The target is a DUF2188 domain-containing protein, or one domain of it: MKEFSVVPNKDSSAWMVKVEDVSPVHSYNNKMEAIEKAKELAKEDQPSKISLYDGNHELEEVITV

The starting antibody Fv, with VH and VL each numbered sequentially: VH: DVQLQESGPGLVKPSQSLSLTCSVTGYSITSFYYWSWIRQFPGNKLEWMGYISYSGSTYFNPSLKSRFSITRDTSKNQFFLKLNSVTTEDTATYYCTRSTKDFLFFSFWGQGTSVTVSS VL: DIQLTQTTSSLSASLGDRVTISCRASQDIDDDLNWYQQKPDGTVKLLIYYADKLRSGVPSRFTASGSGRDYSLAISNLEQEDIATYFCQQSESYPLTFGGGTKLEIK

Structure prediction before any mutation:
């Protein structure tokens, strides 16, 4: 199962889309843009999971695609 | 509410194997997180021992070499520590806890269980 | 392995005081440093993550700072409940490692 993460930087000023344990592939100033990109990538590489973090670096949600 | 609780024997003889259980309630160990064992020696020194991930992958502190393993029973929502060939130097309080892959801090800890290795 | 040194192993202070606990890493850890409180009964609680981020539910009299190799935890307006041992922990690289702890006592 392929794993994606939407992860804030320290200040929550940028949001990265990470794929497995690889360095961040995409960075966005807007959390929703990062989520949409993660969903796009996950849809093309099923089955997969997307882990969403909140601005306090806590796990908010895990989406199965 | 997420809770972790350690259990197992408090006394183990040298050269035998130590086995401990972490029972997790309020969250499935297969959903997310890295599930870790940390021990505290007399004198307060803490050592991270290793994890088993939500997917079943493991990674262990090299200091434990091949003596240490972590397994799980997903139907009971439990994960286990096994430490072979124990010596008195393995006397410690053992904690189970969890972190995420992306942020390696430990937000929930069990109460700890004391283990003495003695003849 | 990254070593963390808490040079002060024991600290004694009065109620209402401000104390500072130091942690020095053997190399730059890029703010990947966390602080824990261990009460006398053995219970452990995360206070600070990412060098200076206060965990939700932790009193604001706990603050932290630092960068590179040098980090500190400050506790202001000390209360009886702050009797504990405080540990730093680095999350920059495996194996994850802890400082030796600083025991805080109220005199």
């Amino acid at each position: 199962m392929k794993e994606f993460s939407v992860v804030p930087n320290k200040d929550s000023s940028a949001w990265m889309v990470k794929v497995e344990d690889v360095s961040p592939v995409h960075s966005y100033n807007n959390k929703m843009e990062a989520i949409e990109k993660a969903k796009e990538l996950a849809k093309e590489d099923q089955p997969s999971k997307i882990s969403l973090y909140d601005g306090n670096h806590e796990l908010e949600e895990v989406i199965t695609v | 509410d997420v809770q972790l609780q350690e259990s197992g024997p408090g006394l183990v003889k040298p050269s035998q194997s130590l086995s401990l259980t972490c029972s997790v309630t309020g969250y499935s160990i297969t959903s997310f997180y890295y599930w870790s064992w940390i021990r505290q020696f007399p004198g307060n020194k803490l050592e991270w021992m290793g994890y088993i991930s939500y997917s079943g992958s493991t990674y262990f502190n090299p200091s434990l070499k091949s003596r240490f393993s972590i397994t799980r029973d997903t139907s009971k929502n439990q994960f286990f520590l096994k430490l072979n060939s124990v010596t008195t130097e393995d006397t410690a309080t053992y904690y189970c806890t969890r972190s995420t892959k992306d942020f390696l801090f430990f937000s929930f800890w069990g109460q700890g269980t004391s283990v003495t290795v003695s003849s | 392995d990254i070593q963390l040194t808490q040079t002060t192993s024991s600290l004694s202070a009065s109620l209402g005081d401000r104390v500072t606990i130091s942690c020095r890493a053997s190399q730059d850890i890029d703010d990947d440093l966390n602080w824990y409180q261990q009460k006398p009964d053995g219970t452990v609680k995360l206070l600070i993550y990412y060098a200076d981020k206060l965990r939700s539910g932790v009193p604001s009299r706990f603050t932290a700072s630092g960068s590179g190799r040098d980090y500190s935890l400050a506790i202001s307006n000390l209360e009886q409940e702050d009797i504990a041992t405080y540990f730093c922990q680095q999350s920059e690289s495996y194996p994850l490692t802890f400082g030796g702890g600083t025991k805080l006592e109220i005199k």

All structures and binding outcomes here are predictions, with no measured affinities behind them.

What does VH F32M do? In CDR-H1, VH Phe32 rests against the target's Ser51, Leu59 and Val62. The replacement is computed to be unfavorable. The variant cannot be placed reliably on the target, so there are no new contacts to explain why.

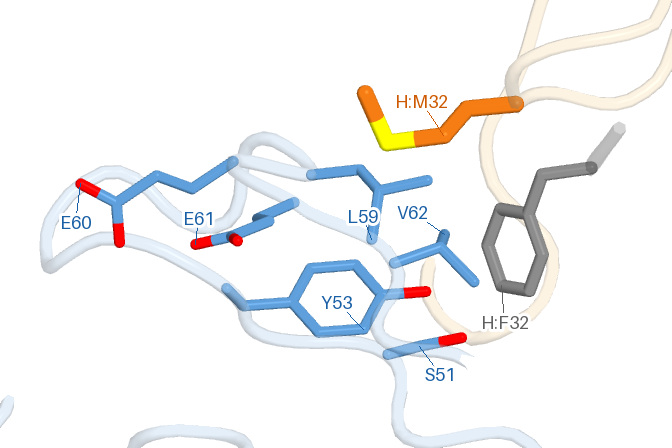
VH F32M near target Ser51, Leu59 and Val62, with the old side chain gray, the new one orange and target residues blue. These views use one predicted model apiece and draw its polar contacts as dashes; some don't hold up in repeat predictions, and the text doesn't count them.

How does VH Y54E/VL Y50M fare? VH Tyr54, in CDR-H2, hydrogen-bonds to target Glu3. VL Tyr50, in CDR-L2, lies against target Lys10 and His57 and makes a backbone hydrogen bond with that lysine. The pair is computed to be unfavorable, and its binding geometry is uncertain. A glutamate could repel Glu3, but the two replacements cannot be judged separately.

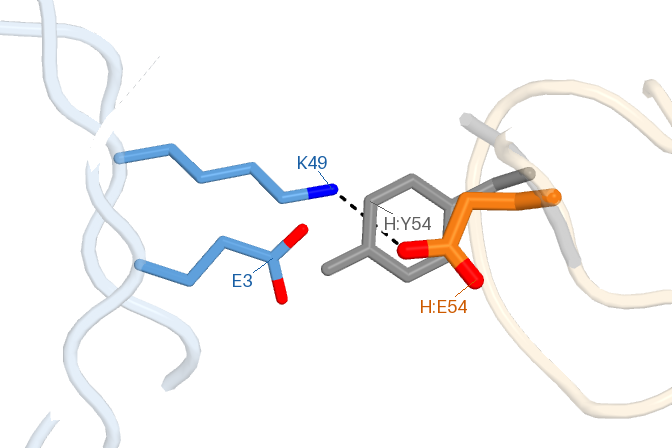
VH Y54E with target Glu3 and Lys49.

What about VH F32D/VL D52Q? VH Phe32 covers the patch around target Leu59, while VL Asp52 in CDR-L2 forms a salt bridge with target Lys10. This variant is computed to be unfavorable, with no dependable placement. Putting a charge by nonpolar residues could be costly, as could neutralizing a salt-bridge partner.

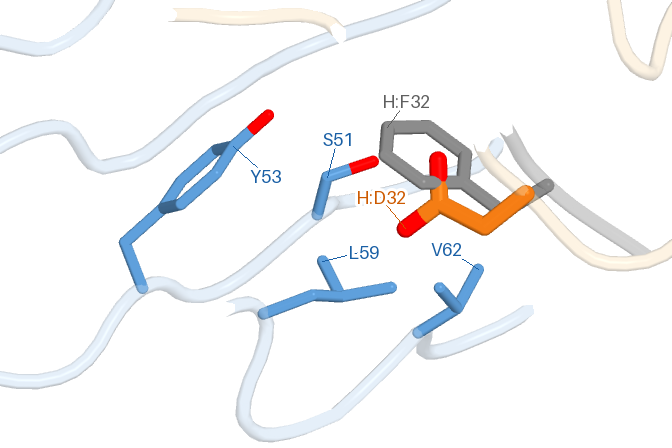
VH F32D laid onto the earlier design's pose, with target Ser51, Tyr53, Leu59 and Val62.

What happens with VH Y54T/VL Y50N? Small polar residues replace the tyrosines that meet target Glu3 on the VH side and Lys10 and His57 on the VL side. The computed effect is unfavorable, and the complex is again poorly defined. The shorter side chains may fall short of their partners, though either could be responsible.

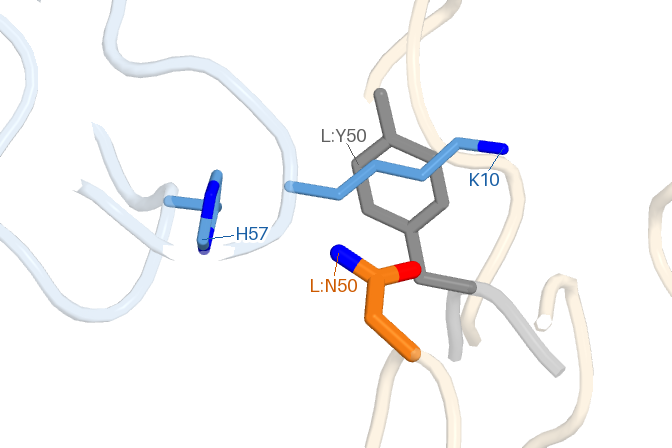
VL Y50N with target Lys10 and His57.

What comes of VL Y49H? The framework residue VL Tyr49 leans on target His57 and hydrogen-bonds to the backbone of Asn56. The replacement is computed to be strongly favorable and is carried forward. Histidine keeps both interactions and adds a hydrogen bond to His57. Elsewhere, VH Lys101 pairs with target Glu3, VH Phe103 reaches Pro8 and VH Phe105 meets His57, while VL Lys53 loses its hydrogen bond to the target's Lys10 backbone. The smaller ring, with its hydrogen-bonding nitrogens, probably lets this target loop settle more snugly.

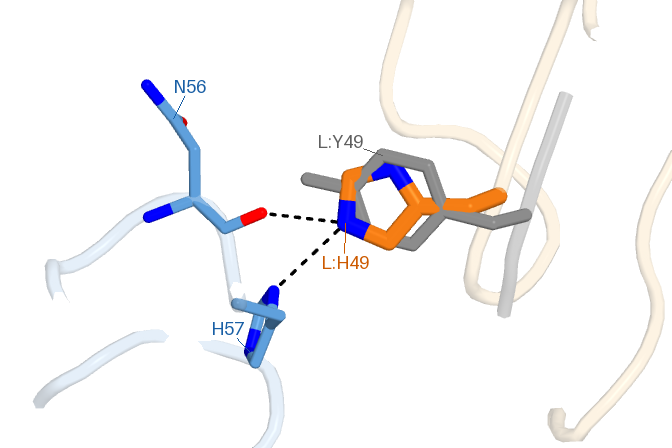
VL Y49H with target Asn56 and His57.

How does VH S31M/D102F compare? VH Ser31, in CDR-H1, only grazes target Lys49. VH Asp102, in CDR-H3, sits by target Val7, hydrogen-bonds to Ser5 and Tyr53, and forms a salt bridge with Lys18. Together the replacements are computed to be favorable, and both join VL Y49H in the best design so far. VH Met31 still only grazes Lys49, while VH Phe102 lies across Ser5, Val7, Lys18 and Tyr53. VH Ser107 also gains a hydrogen bond to target Glu58. Covering this strand surface with a ring may be worth more than the lost polar bonds, but neither replacement is tested alone.

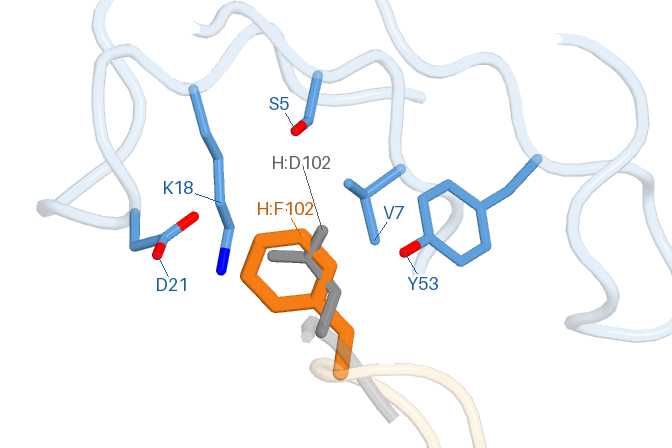
VH D102F with target Ser5, Val7, Lys18, Asp21 and Tyr53.

What does reversing a charge with VL K53D do? VL Lys53, in CDR-L2, lies along target Lys10 and His57. The reversal is computed to be unfavorable. Aspartate hardly reaches either residue, and VH Phe32 loses touch with target Val62. Although an acid near Lys10 sounds attractive, the length of the binder's lysine seems more useful here.

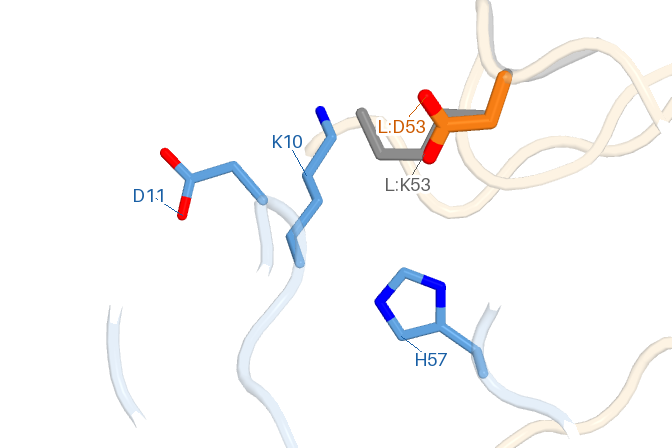
VL K53D with target Lys10, Asp11 and His57.

And VH Y33R? VH Tyr33, in CDR-H1, presses against target Leu59. This one is computed to be strongly unfavorable. Arginine still touches Leu59, so the contacts do not explain the drop, though a flexible, charged side chain may be a poorer partner for leucine.

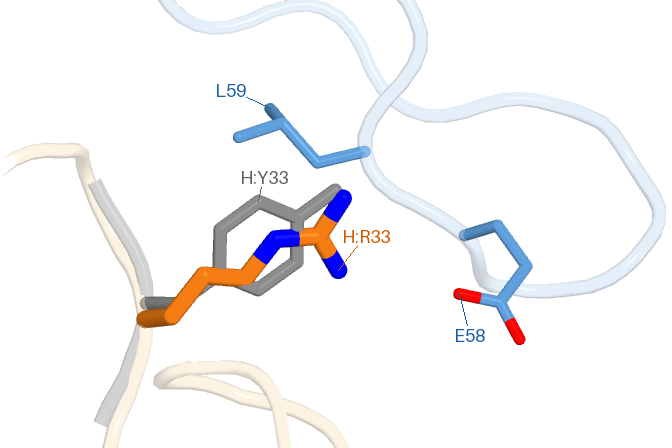
VH Y33R with target Glu58 and Leu59.

Where does VH Y54E/F105Y lead? VH Tyr54 bonds to target Glu3, and VH Phe105 in CDR-H3 rests on target His57 and Glu58. The combination is computed to be highly unfavorable. VH Glu54 now puts a negative charge close to Glu3. VH Tyr105 hydrogen-bonds to the His57 backbone but gives up the packing, and VH Ser107 lets go of Glu58. Repulsion is a plausible cause, although its share cannot be isolated.

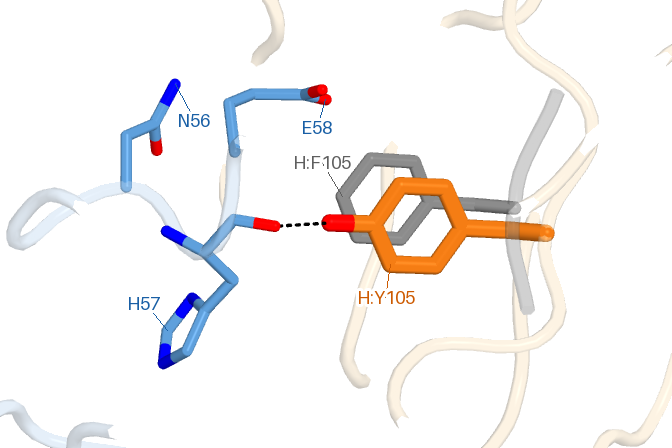
VH F105Y with target Asn56, His57 and Glu58.

What follows from VH F32W/F102L? VH Phe32 now touches target Ser51, Tyr53, Leu59 and Val62, while VH Phe102 spans target Ser5, Val7, Lys18 and Tyr53. The computed result is strongly unfavorable. Tryptophan retains only Leu59 and Val62, leucine only Tyr53, and VH Phe103 comes away from target Pro8. The larger ring may fit awkwardly, the leucine may cover too little, or both.

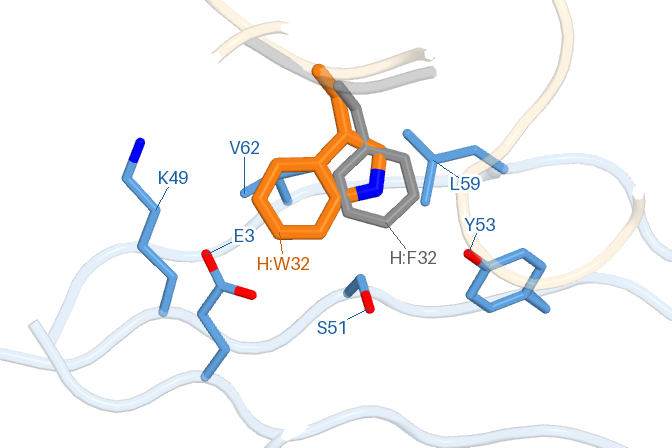
VH F32W with target Ser51, Tyr53, Leu59 and Val62 among the residues drawn.

What is the effect of VH F105I? The ring of VH Phe105 sits against target His57 and Glu58. Swapping it for isoleucine is computed to be unfavorable. The branched side chain only brushes those residues, and renewed bonds from VL Tyr50 and VL Asp52 to target Lys10 do not compensate. Reach and a flat face appear to matter beyond hydrophobicity.

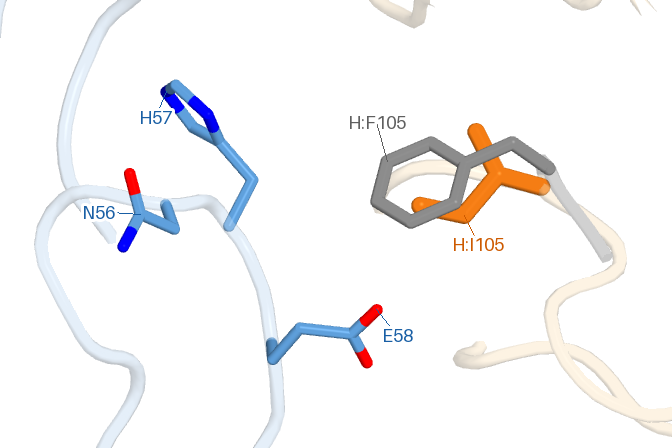
VH F105I with target Asn56, His57 and Glu58.

What does VH F32G bring? It removes the side chain lying against target Ser51, Tyr53, Leu59 and Val62. The replacement is computed to be favorable and becomes part of the best design so far. Glycine makes only glancing contact with Leu59, but neighboring VH Tyr33 gains hydrogen bonds to target Glu58 and the Leu59 backbone, and VH Thr100 comes up against Glu58. Extra room or backbone freedom probably lets these residues seat better, an opportunity that methionine, aspartate and tryptophan would not offer to the same degree.

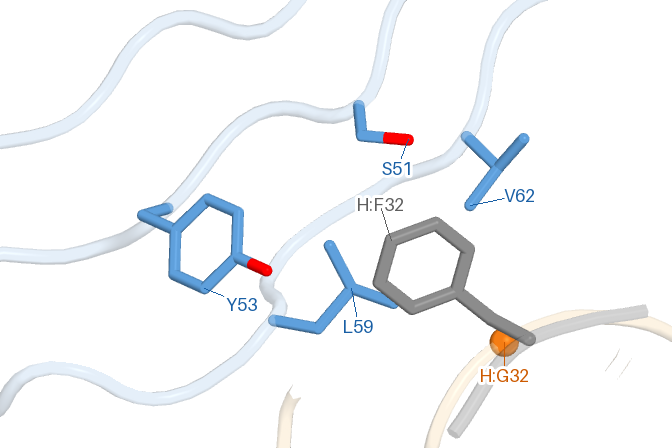
VH F32G with target Ser51, Tyr53, Leu59 and Val62.

How does VH F102I/VL Y50D turn out? VH Phe102 covers the target's strands around Val7 and Tyr53, and VL Tyr50 contacts target Lys10 and His57. The variant is computed to be strongly unfavorable, and no trustworthy binding arrangement emerges. Losing aromatic surface from both chains is a reasonable explanation, but the cost cannot be divided between them.

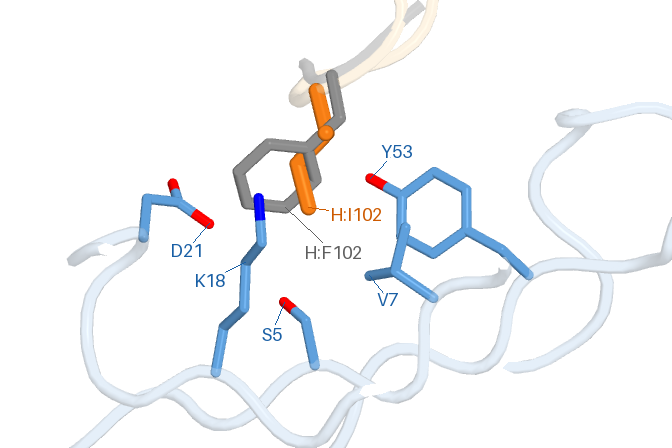
VH F102I with target Ser5, Val7, Lys18, Asp21 and Tyr53.

What about VH Y33S/VL Y50G? VH Tyr33 holds target Glu58 and Leu59, while VL Tyr50 lies against target Lys10 and His57. Shrinking both is computed to be very unfavorable. Serine scarcely reaches Leu59, glycine makes no lasting contact, and VH Thr100 and VH Phe105 slip off Glu58. Lys10 trades VL Asp31 for VL Asp30 and VL Asp32, suggesting that the interface shifts without these rings.

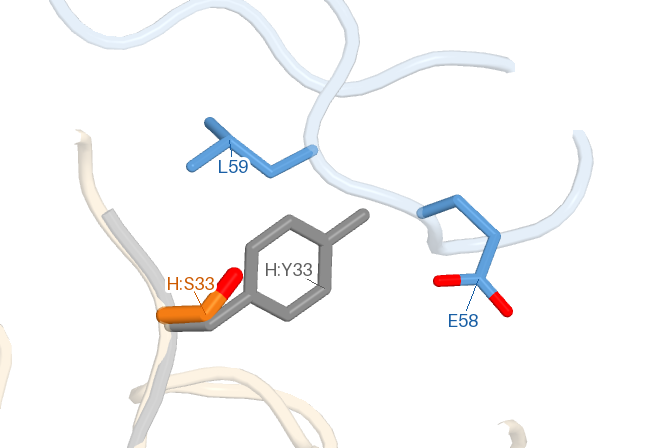
VH Y33S with target Glu58 and Leu59.

What does VL Y50S do by itself? It changes only the tyrosine that meets target Lys10 and His57. On its own, it is computed to be strongly unfavorable. Serine makes just a faint contact with Lys10, which again turns toward VL Asp30 and VL Asp32, and VL His49 loses its bond to the target's Asn56 backbone. The tyrosine probably helps hold both target loops in place, consistent with the poor showing of every paired variant that removes it.

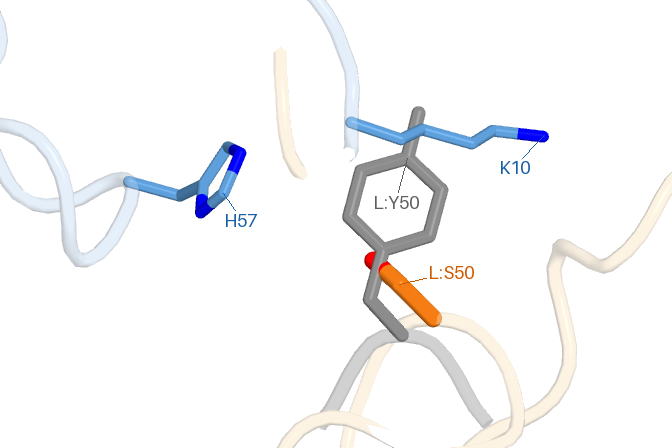
VL Y50S with target Lys10 and His57.

How does VH F103T perform? In CDR-H3, VH Phe103 nestles among target Val7, Pro8, Tyr53 and His57. The replacement is computed to be highly unfavorable. Threonine has no consistent contact with the target, and nearby interactions rearrange, with VH Tyr34 taking over the hydrogen bond to target Glu3 from VH Tyr54. A small polar residue probably leaves this largely nonpolar site unfilled.

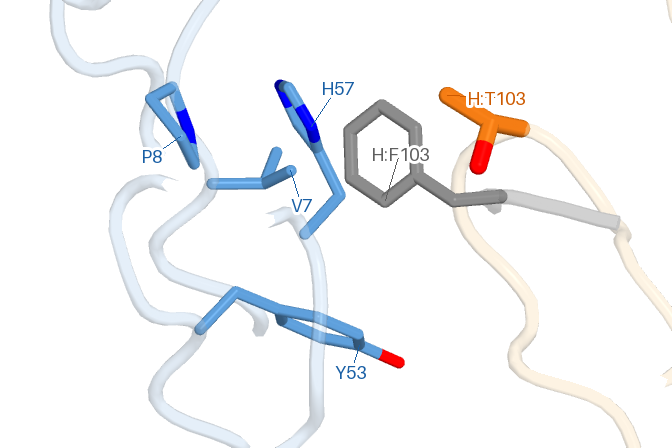
VH F103T with target Val7, Pro8, Tyr53 and His57.

What happens with VH T100M? VH Thr100, in CDR-H3, fits against target Tyr53 and Glu58. The longer side chain is computed to be unfavorable. Methionine keeps those contacts and adds Leu59, but VH Phe105 loses target Glu58 and VL His49 no longer packs against target Asn56. The added bulk may displace neighbors whose contacts are worth more.

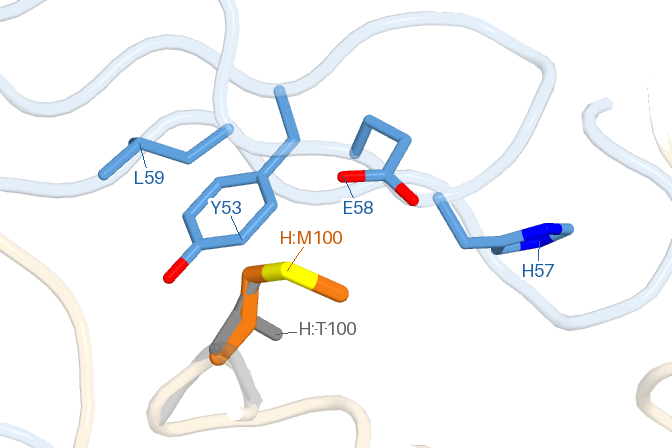
VH T100M with target Tyr53, His57, Glu58 and Leu59.

The best design overall carries VH S31M/F32G/D102F and VL Y49H. Relative to the start, this combination is computed to be strongly favorable, and its interface is modelled with confidence.

Its sequence is: VH: DVQLQESGPGLVKPSQSLSLTCSVTGYSITMGYYWSWIRQFPGNKLEWMGYISYSGSTYFNPSLKSRFSITRDTSKNQFFLKLNSVTTEDTATYYCTRSTKFFLFFSFWGQGTSVTVSS VL: DIQLTQTTSSLSASLGDRVTISCRASQDIDDDLNWYQQKPDGTVKLLIHYADKLRSGVPSRFTASGSGRDYSLAISNLEQEDIATYFCQQSESYPLTFGGGTKLEIK

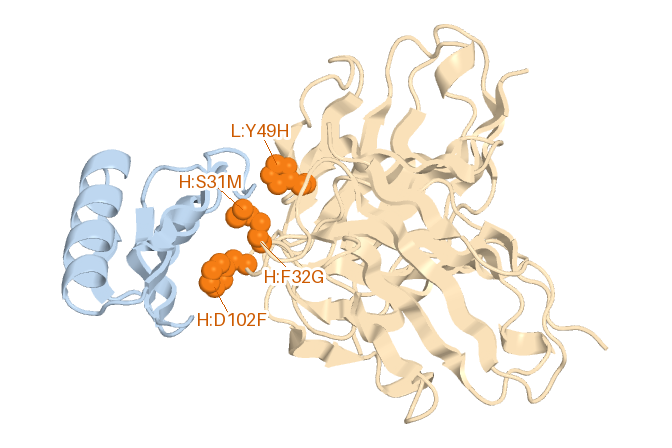
The whole final complex, with the target pale blue, the binder pale orange and side chains that differ from the start as orange spheres.

For this target, the predictions favor an aromatic center. VH Phe103 fills the site between target Val7, Pro8, Tyr53 and His57, VH Phe105 covers His57 and Glu58, and VL Tyr50 links Lys10 with His57. VH Phe102 covers the adjoining strands, though its evidence comes only from paired replacements. VH Met31, which arrives with it and finally touches target Val62, has no separate test either.

Along the target's loop from Asn56 to Leu59, the predictions favor rings that can hydrogen-bond, histidine at VL 49 and tyrosine at VH 33, with room left by glycine at VH 32 and a compact threonine at VH 100. Around the edge, the modelled partners are complementary: VL Asp31 and VL Asp52 for target Lys10, VH Lys101 for Glu3 and Asp21, VH Tyr54 for Glu3, and VL Arg55 for Glu58.

They argue against shrinking the central rings, shortening VL Lys53 to aspartate, placing arginine at VH 33 and, less certainly, facing target Glu3 with an acid. Bulk at VH 32 and VH 100 also calls for caution, since a residue can touch more of the target and still lower predicted binding.